# Fitting a nanobody to a strand and helix of a DUF306 protein

A site that combines an exposed strand with the face of a helix asks for several kinds of chemistry at once. The strand offers backbone hydrogen bonds, the nonpolar side chains between strand and helix need a partner of suitable shape, and charged groups on the helix must be paired or left in reach of water. Such was the problem posed by a DUF306 domain-containing protein from Solitalea, whose sequence here may represent a single domain. The binder was a 112-residue nanobody, numbered sequentially along its chain rather than by an antibody scheme. All structures and binding effects were model predictions, and experiments might show otherwise.

Target sequence: MKSKILFTAFLISIVWSGCNTVKTSGLITPENISALVGHRWNLSQLISNGNVIDIGKENIPFMEFTKENKVSGSLGCNNITGGYKFEEGKLKLSPMATTQKICPDMKVEDAFSKALGETTDFKMNEGKLQLFKGKDLLASFSK

Starting nanobody: EVQLVESGGGLVQAGGSLRLSCVASGIDFSSSKLAWYRQPPGNERDWVATINYIVLGYADSVKGRFTVSRDNAKNTLYLQMNSLEPEDTATYYCWDAKNDIWGQGTLVTVSS

Structure prediction before any mutation:
């Protein structure tokens, strides 16, 4: 009875097996760009300085990507236009031009602008577009 | 203490170019929303350009002629001004949106 219990204890060691695999799945690459292009990506989650930003229910920010390497969208108040390219296999945004509206609340626009500027990785996960700074989620978008 | 110091102003003929600099200290420069404003003689201070991370904005009167940029290693905001017109004559100010701090300004005079 004692030896069979000790043998079963070796199988529990499976619990300590961490994921040692470097995760590159979900990165947007030239090979999978078709999943990104041709959709309106509506902002559904925005994180700034560790805090969730209230996006509201009106004037939802969004981005659209084309196969001609163009980006357009809205920051909530102002519209944006620009381009994208791949640098060392990673998606990079070019500087974005904006319209010049003045809205009563610019918090969402400023937080989204920060997320765009700090993004190091663009990922697709379960049909969502996600912006990361390293491992930290900055923004998430739904179709 | 936050300080913004403009330089690079001067007298230039119409059609000419100038580059203005604004050196910042005491701010987290790379994360700042920064802008250029100008005040023509006897007039209100007008917005010229804004830089907010990768998002850039320009007043209609300067689009295609002026370019805002920054060098985070030097804590310096730039305004490249091309194809200058007499109507561009003004004192140019840099502005830090977070702290609501202005520089002392640099005068640009565009002669015809």
């Amino acid at each position: 009875m004692k030896s069979k219990i000790l043998f079963t204890a070796f199988l529990i060691s499976i619990v300590w097996s961490g994921c040692n695999t470097v995760k590159t799945s979900g990165l947007i690459t030239p090979e999978n760009i078709s999943a990104l292009v041709g959709h309106r990506w509506n902002l559904s989650q925005l994180i700034s300085n560790g805090n969730v930003i209230d996006i509201g229910k009106e004037n939802i920010p969004f981005m659209e990507f084309t196969k001609e390497n163009k980006v357009s969208g809205s920051l909530g108040c102002n519209n944006i236009t620009g381009g994208y390219k791949f640098e060392e296999g990673k998606l990079k945004l070019s500087p974005m031009a904006t319209t010049q509206k003045i809205c009563p609340d610019m918090k969402v626009e400023d937080a989204f602008s920060k997320a765009l500027g700090e993004t190091t990785d663009f990922k697709m996960n379960e049909g969502k577009l996600q912006l990361f700074k390293g491992k930290d989620l900055l923004a998430s978008f739904s179709k | 203490e936050v300080q913004l110091v403009e330089s690079g102003g001067g007298l230039v003929q119409a059609g000419g170019s100038l580059r203005l600099s604004c050196v910042a200290s005491g701010i987290d420069f790379s994360s700042s929303k920064l802008a250029w404003y100008r005040q023509p003689p006897g007039n209100e201070r007008d917005w010229v350009a804004t830089i907010n991370y990768i998002v850039l904005g320009y007043a209609d009167s300067v689009k295609g002629r002026f370019t805002v940029s920054r060098d985070n290693a030097k804590n310096t905001l730039y305004l490249q001004m091309n194809s200058l017109e007499p109507e561009d004559t003004a004192t140019y100010y840099c502005w830090d949106a977070k702290n609501d701090i202005w520089g002392q300004g640099t005068l640009v005079t565009v002669s015809s």

Most of the starting interface came from the binder's CDR2 loop. Its I54 and L56 made backbone hydrogen bonds to the target strand bearing M96 and T98, its V55 lay against target L75, T98 and S113, and its N52 and Y53 faced the helix. Binder K33, in CDR1, formed a salt bridge with target D110, and framework W47 rested on target Q100. Each mutant was made from the best design so far and compared with it.

## Y53K and L56F

The Y53K/L56F mutant showed much poorer predicted binding. Binder Y53 had lain along the target helix over S113, K114, G117 and E118, while binder L56 had touched target P95 and hydrogen-bonded to the strand. The mutant could not be placed reliably on the target, so its contacts were unknown. Lysine lacks a flat ring and phenylalanine is bulkier than leucine, but their effects could not be separated.

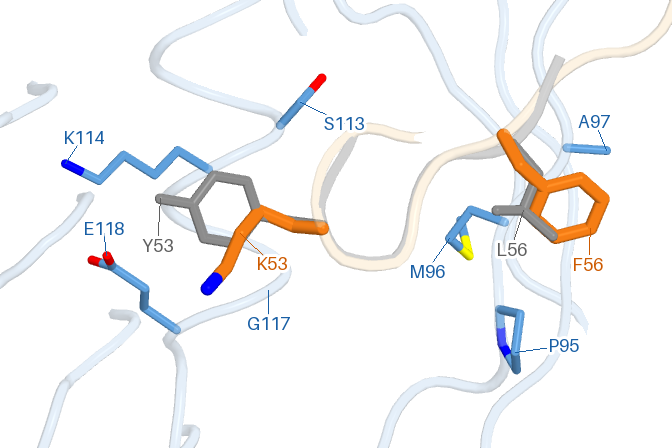
Y53K and L56F near target P95, M96, K114 and E118, with old side chains in gray, new ones in orange and target residues in blue. In every panel, a dashed line is a polar contact in that particular model; the description keeps to bonds found in a majority of the models.

## Y53P

All told, the Y53P mutant was predicted to bind far more weakly. It too had no dependable bound arrangement. A glycine such as target G117 leaves a flat patch on a helix that suits an aromatic ring. Proline probably left that patch uncovered, and may also have distorted CDR2 just before the residues that paired with the strand.

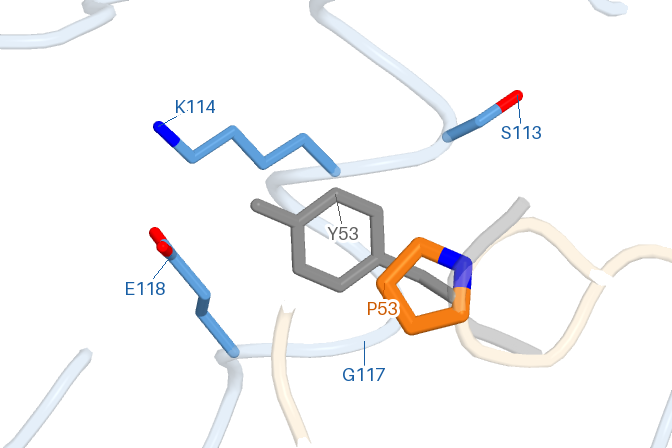
Y53P beside target S113, K114, G117 and E118.

## K98F

Given K98F, the binder was expected to bind the target better. Binder K98, in CDR3, had made no lasting contact, whereas the phenylalanine settled against target D110. Lysine might seem the natural partner for an aspartate, but binder K33 already filled that role. A ring probably added more by covering surface beside the existing ion pair. K98F was carried forward.

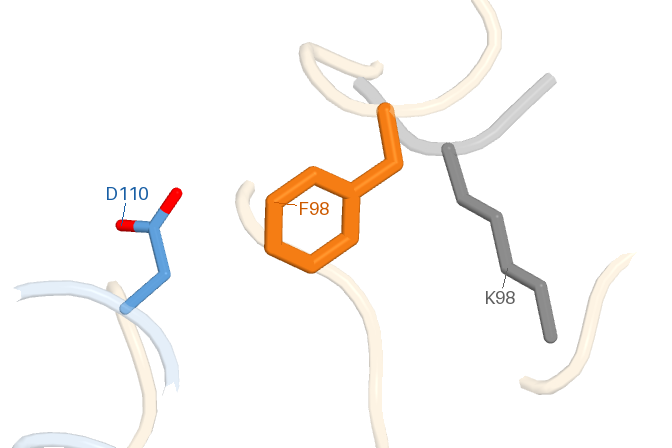
K98F beside target D110.

## I54F

The I54F mutant was predicted to associate far less readily than the best design so far. Binder I54 had nestled among target L93, M96, L116 and G117, in a nonpolar hollow between strand and helix, while its backbone bonded to M96. No credible complex emerged with phenylalanine. Since both residues are hydrophobic, the likelier difficulty was shape, with a rigid ring fitting poorly where a compact, branched side chain had sat.

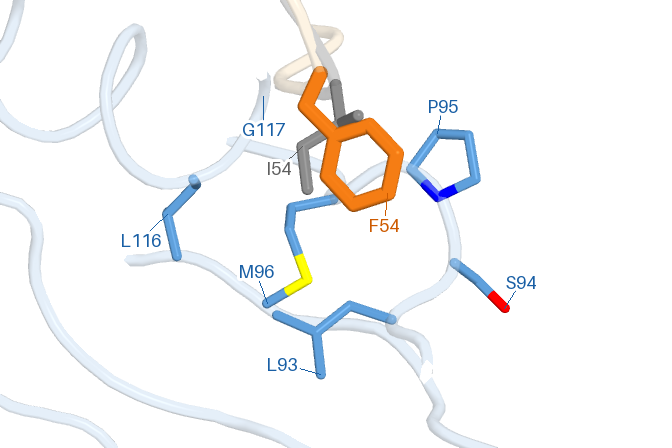
I54F among target L93, P95, M96, L116 and G117.

## Y53G and F98L

Modeled together, Y53G and F98L appeared to impair binding severely. Glycine removed the binder's ring from the target helix, and leucine replaced the ring that had touched target D110. The mutant's position on the target was uncertain. Losing both aromatic surfaces was a plausible cause, though the share of each was unknown.

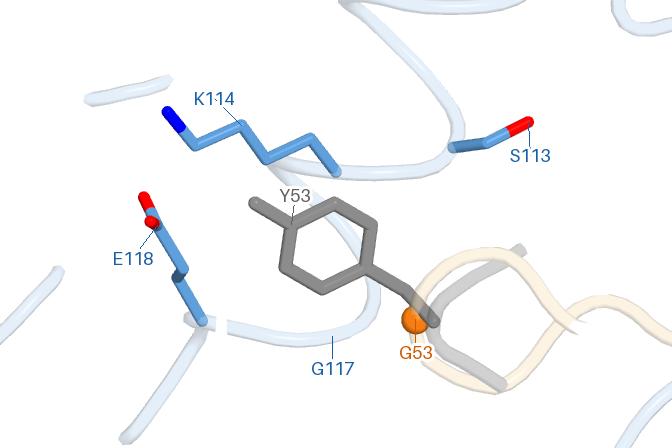
Y53G beside target S113, K114, G117 and E118.

## N52D and Y53E

The N52D/Y53E mutant showed a steep fall in predicted binding. Binder N52 had hydrogen-bonded to target D110, and binder Y53 had reached target E118. Although no reliable new contacts could be assigned, the mutations would have brought carboxylates toward both acidic residues. Repulsion may therefore have compounded the loss of the tyrosine ring.

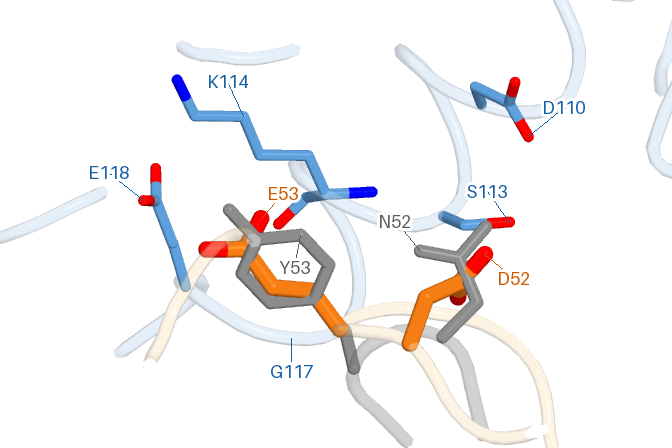
N52D and Y53E, laid onto the earlier design's pose, near target D110, S113, K114 and E118.

## I54K

Overall, the I54K mutant was predicted to bind more weakly. The binder's lysine kept the backbone hydrogen bond with target M96 and added a hydrogen bond to the backbone of target L93, but the isoleucine's nonpolar packing was gone. Flexibility may have let lysine fit more easily than phenylalanine had. Even so, the new polar bond apparently did not repay the lost packing and the cost of bringing a charge to the hollow.

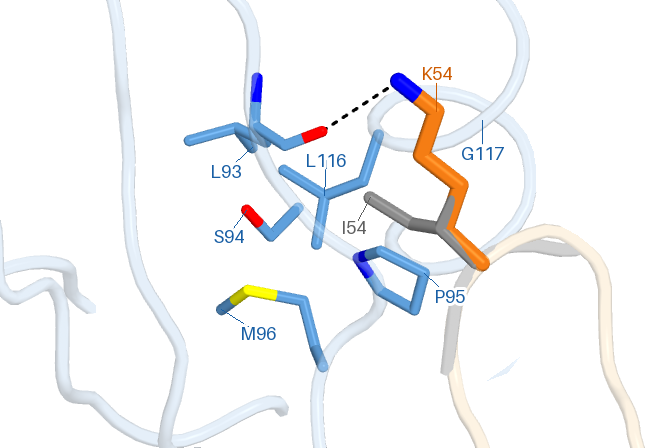
I54K among target L93, S94, M96 and L116.

## Y53F and G57R

With Y53F and G57R, the binder was expected to bind much worse. The first mutation kept the ring that had lain on the target helix but removed its hydroxyl. The second put a long, charged side chain where binder G57 had only grazed target T98. No trustworthy placement was found. The hydroxyl may have mattered, or arginine may have crowded the strand, so the result did not establish whether phenylalanine alone would serve at binder position 53.

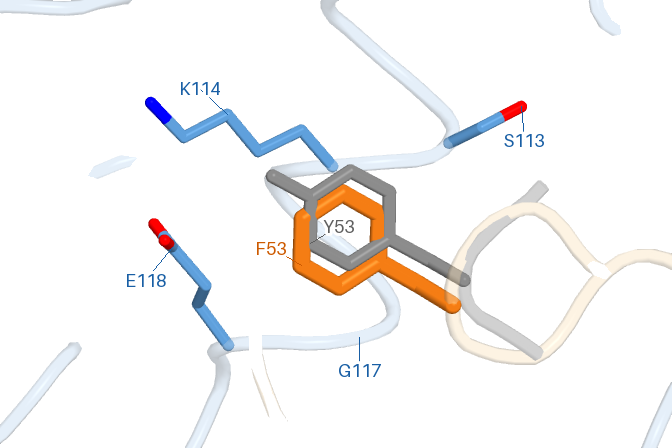
Y53F beside target S113, K114, G117 and E118.

## Y53G and V55M

The Y53G/V55M mutant was computed to associate much less readily than the best design so far. Binder G53 made no sustained contact. Binder M55 kept the valine's contacts with target L75 and T98, gave up S113, and reached M96 and L116. Nearby, binder N52 lost its hydrogen bond to target D110, and binder I54 lost touch with target L116 and G117. CDR2 thus seemed to have loosened from the helix, whether through the missing ring, the longer methionine or both.

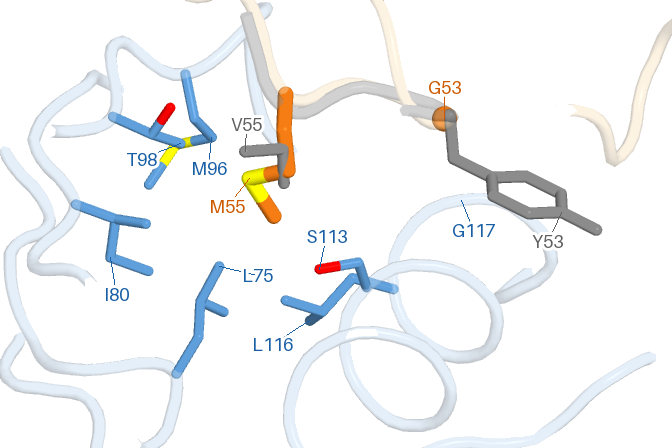
Y53G and V55M near target L75, M96, T98, S113, L116 and G117.

## N52F

When N52F was modeled, it appeared to enhance binding. The binder's asparagine had hydrogen-bonded to target D110, whereas phenylalanine lay against both D110 and S113, and neighboring binder Y53 ceded its contact with S113. An exposed hydrogen bond competes with water and often contributes little, so covering more of the helix with a ring was probably the better exchange. N52F was retained alongside K98F.

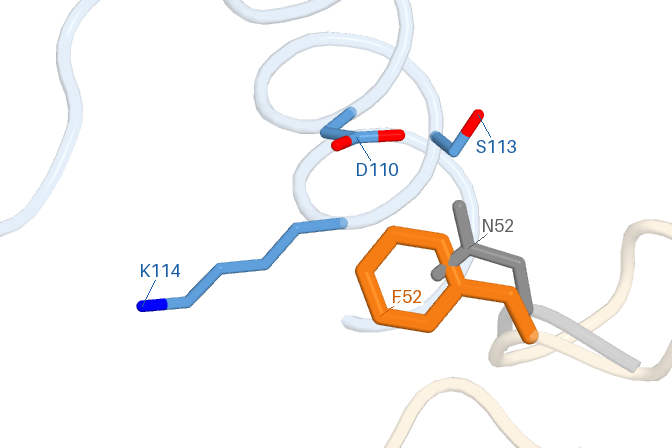
N52F beside target D110, S113 and K114.

## N99T

The N99T mutant showed essentially unchanged predicted binding. Neither asparagine nor threonine at this CDR3 position engaged the target consistently, despite lying next to binder F98. Exchanging small polar residues outside the interface evidently mattered little, and the mutation was not kept.

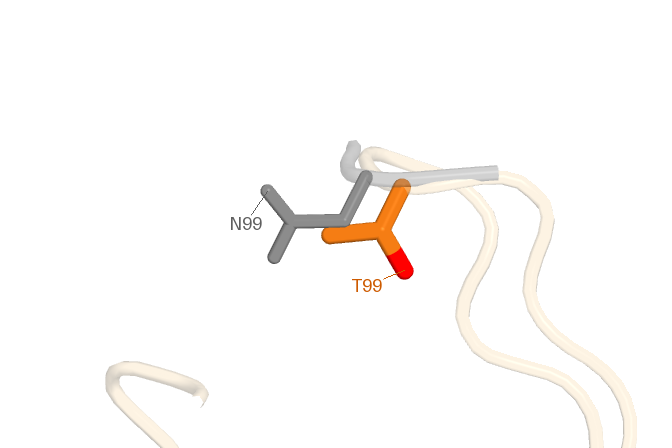
N99T, with no target residue close enough to be drawn.

## S32A

On balance, the S32A mutant was predicted to bind about as well as the best design so far. Binder S32 preceded the salt-bridging K33 in CDR1, but neither it nor the alanine held any contact with the target. Its hydroxyl seemed dispensable, yet removal brought no advantage, and serine stayed.

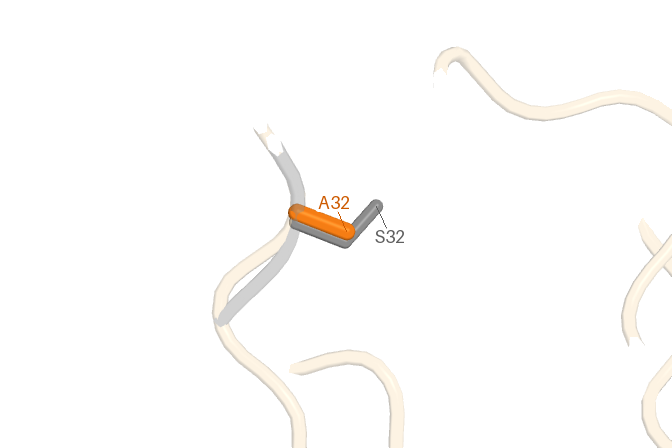
S32A, with no target residue near enough to appear.

## I54F in the presence of F52

Given I54F, the binder that now carried F52 was expected to bind far worse. This time a bound arrangement could be examined. Binder F54 preserved the backbone bond to target M96 and the contacts with L93, M96, L116 and G117, and it also touched S94 and P95. The added contacts did not explain the loss. As with the earlier I54F mutant, a ring too bulky to sit comfortably in the hollow was a reasonable inference, and touching more residues did not amount to a better fit.

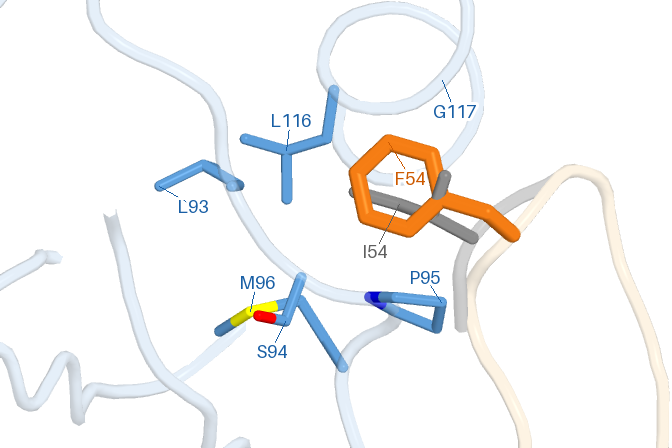
I54F among target L93, S94, P95, M96, L116 and G117.

## F52E and Y53R

The F52E/Y53R mutant was predicted to associate far less readily than the best design so far. Binder F52 had covered target D110 and S113. Binder Y53 had covered target K114, G117 and E118, and in this background it also hydrogen-bonded to E118. The mutant had no well-defined place on the target. Arginine could in principle have paired with E118, but the mutations together removed both rings and set an acid near D110, which probably outweighed any such attraction.

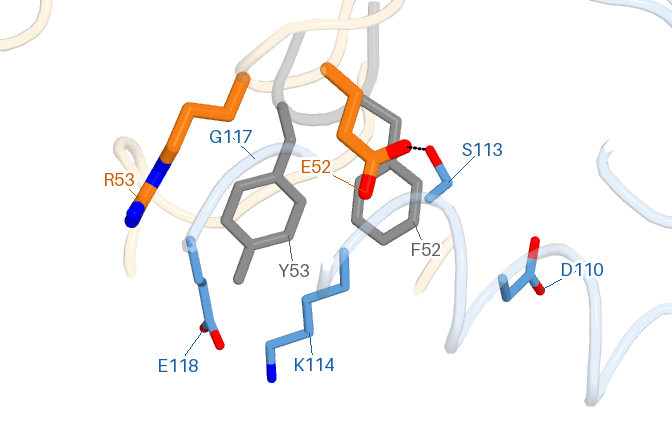
F52E and Y53R near target D110, S113, K114, G117 and E118.

## A97I and D100K

Modeled as a pair, A97I and D100K appeared to improve binding. Neither of these binder CDR3 positions touched the target steadily before or after mutation, so contacts did not account for the gain. Isoleucine might have steadied the loop carrying F98, or the charge reversal might have suited the acidic residues of the target helix. Neither mutation was tested alone, and both were carried forward.

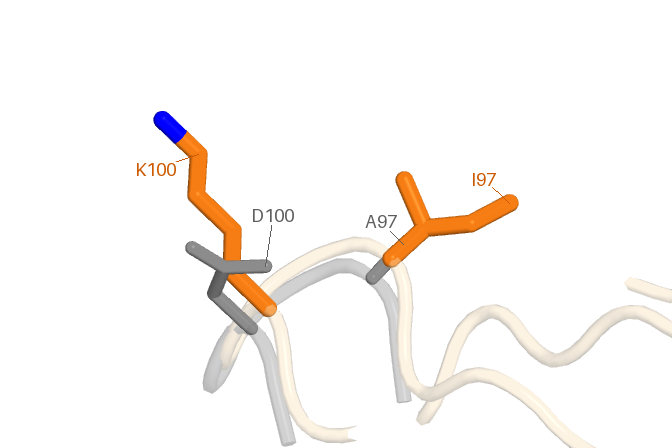
A97I and D100K, with no target residue within drawing range.

## What the target asked of a binder

The best design overall combined N52F, A97I, K98F and D100K. It was predicted to bind far better than the starting nanobody, with a confidently modeled interface.

Final nanobody: EVQLVESGGGLVQAGGSLRLSCVASGIDFSSSKLAWYRQPPGNERDWVATIFYIVLGYADSVKGRFTVSRDNAKNTLYLQMNSLEPEDTATYYCWDIFNKIWGQGTLVTVSS

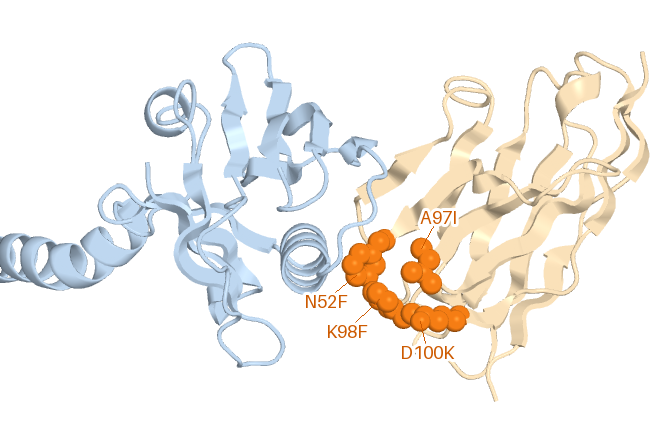
The whole final complex, with the target in pale blue, the binder in pale orange and side chains that differ from the start as orange spheres.

The predictions favored a CDR2 that paired with the target strand through the backbones of binder I54 and L56. Binder position 54 was best served by a compact, branched, nonpolar side chain in the hollow formed by target L93, M96 and L116, where both phenylalanine and lysine fared worse. Binder V55 and L56 completed the packing, although neither was varied alone. The K33 salt bridge to target D110 and the W47 contact with target Q100 remained in the final design but were never tested by mutation.

On the target helix, the predictions favored aromatic cover: phenylalanine at binder positions 52 and 98 around D110, and tyrosine at binder position 53 over K114, G117 and E118. Every mutant lacking that tyrosine fared much worse, though only proline was tried on its own. Binder I97 and K100 were favored as a pair for reasons that remained unclear. The changes to avoid were loss of Y53, a ring or a positive charge at binder position 54 and, more tentatively, acidic side chains facing target D110 and E118.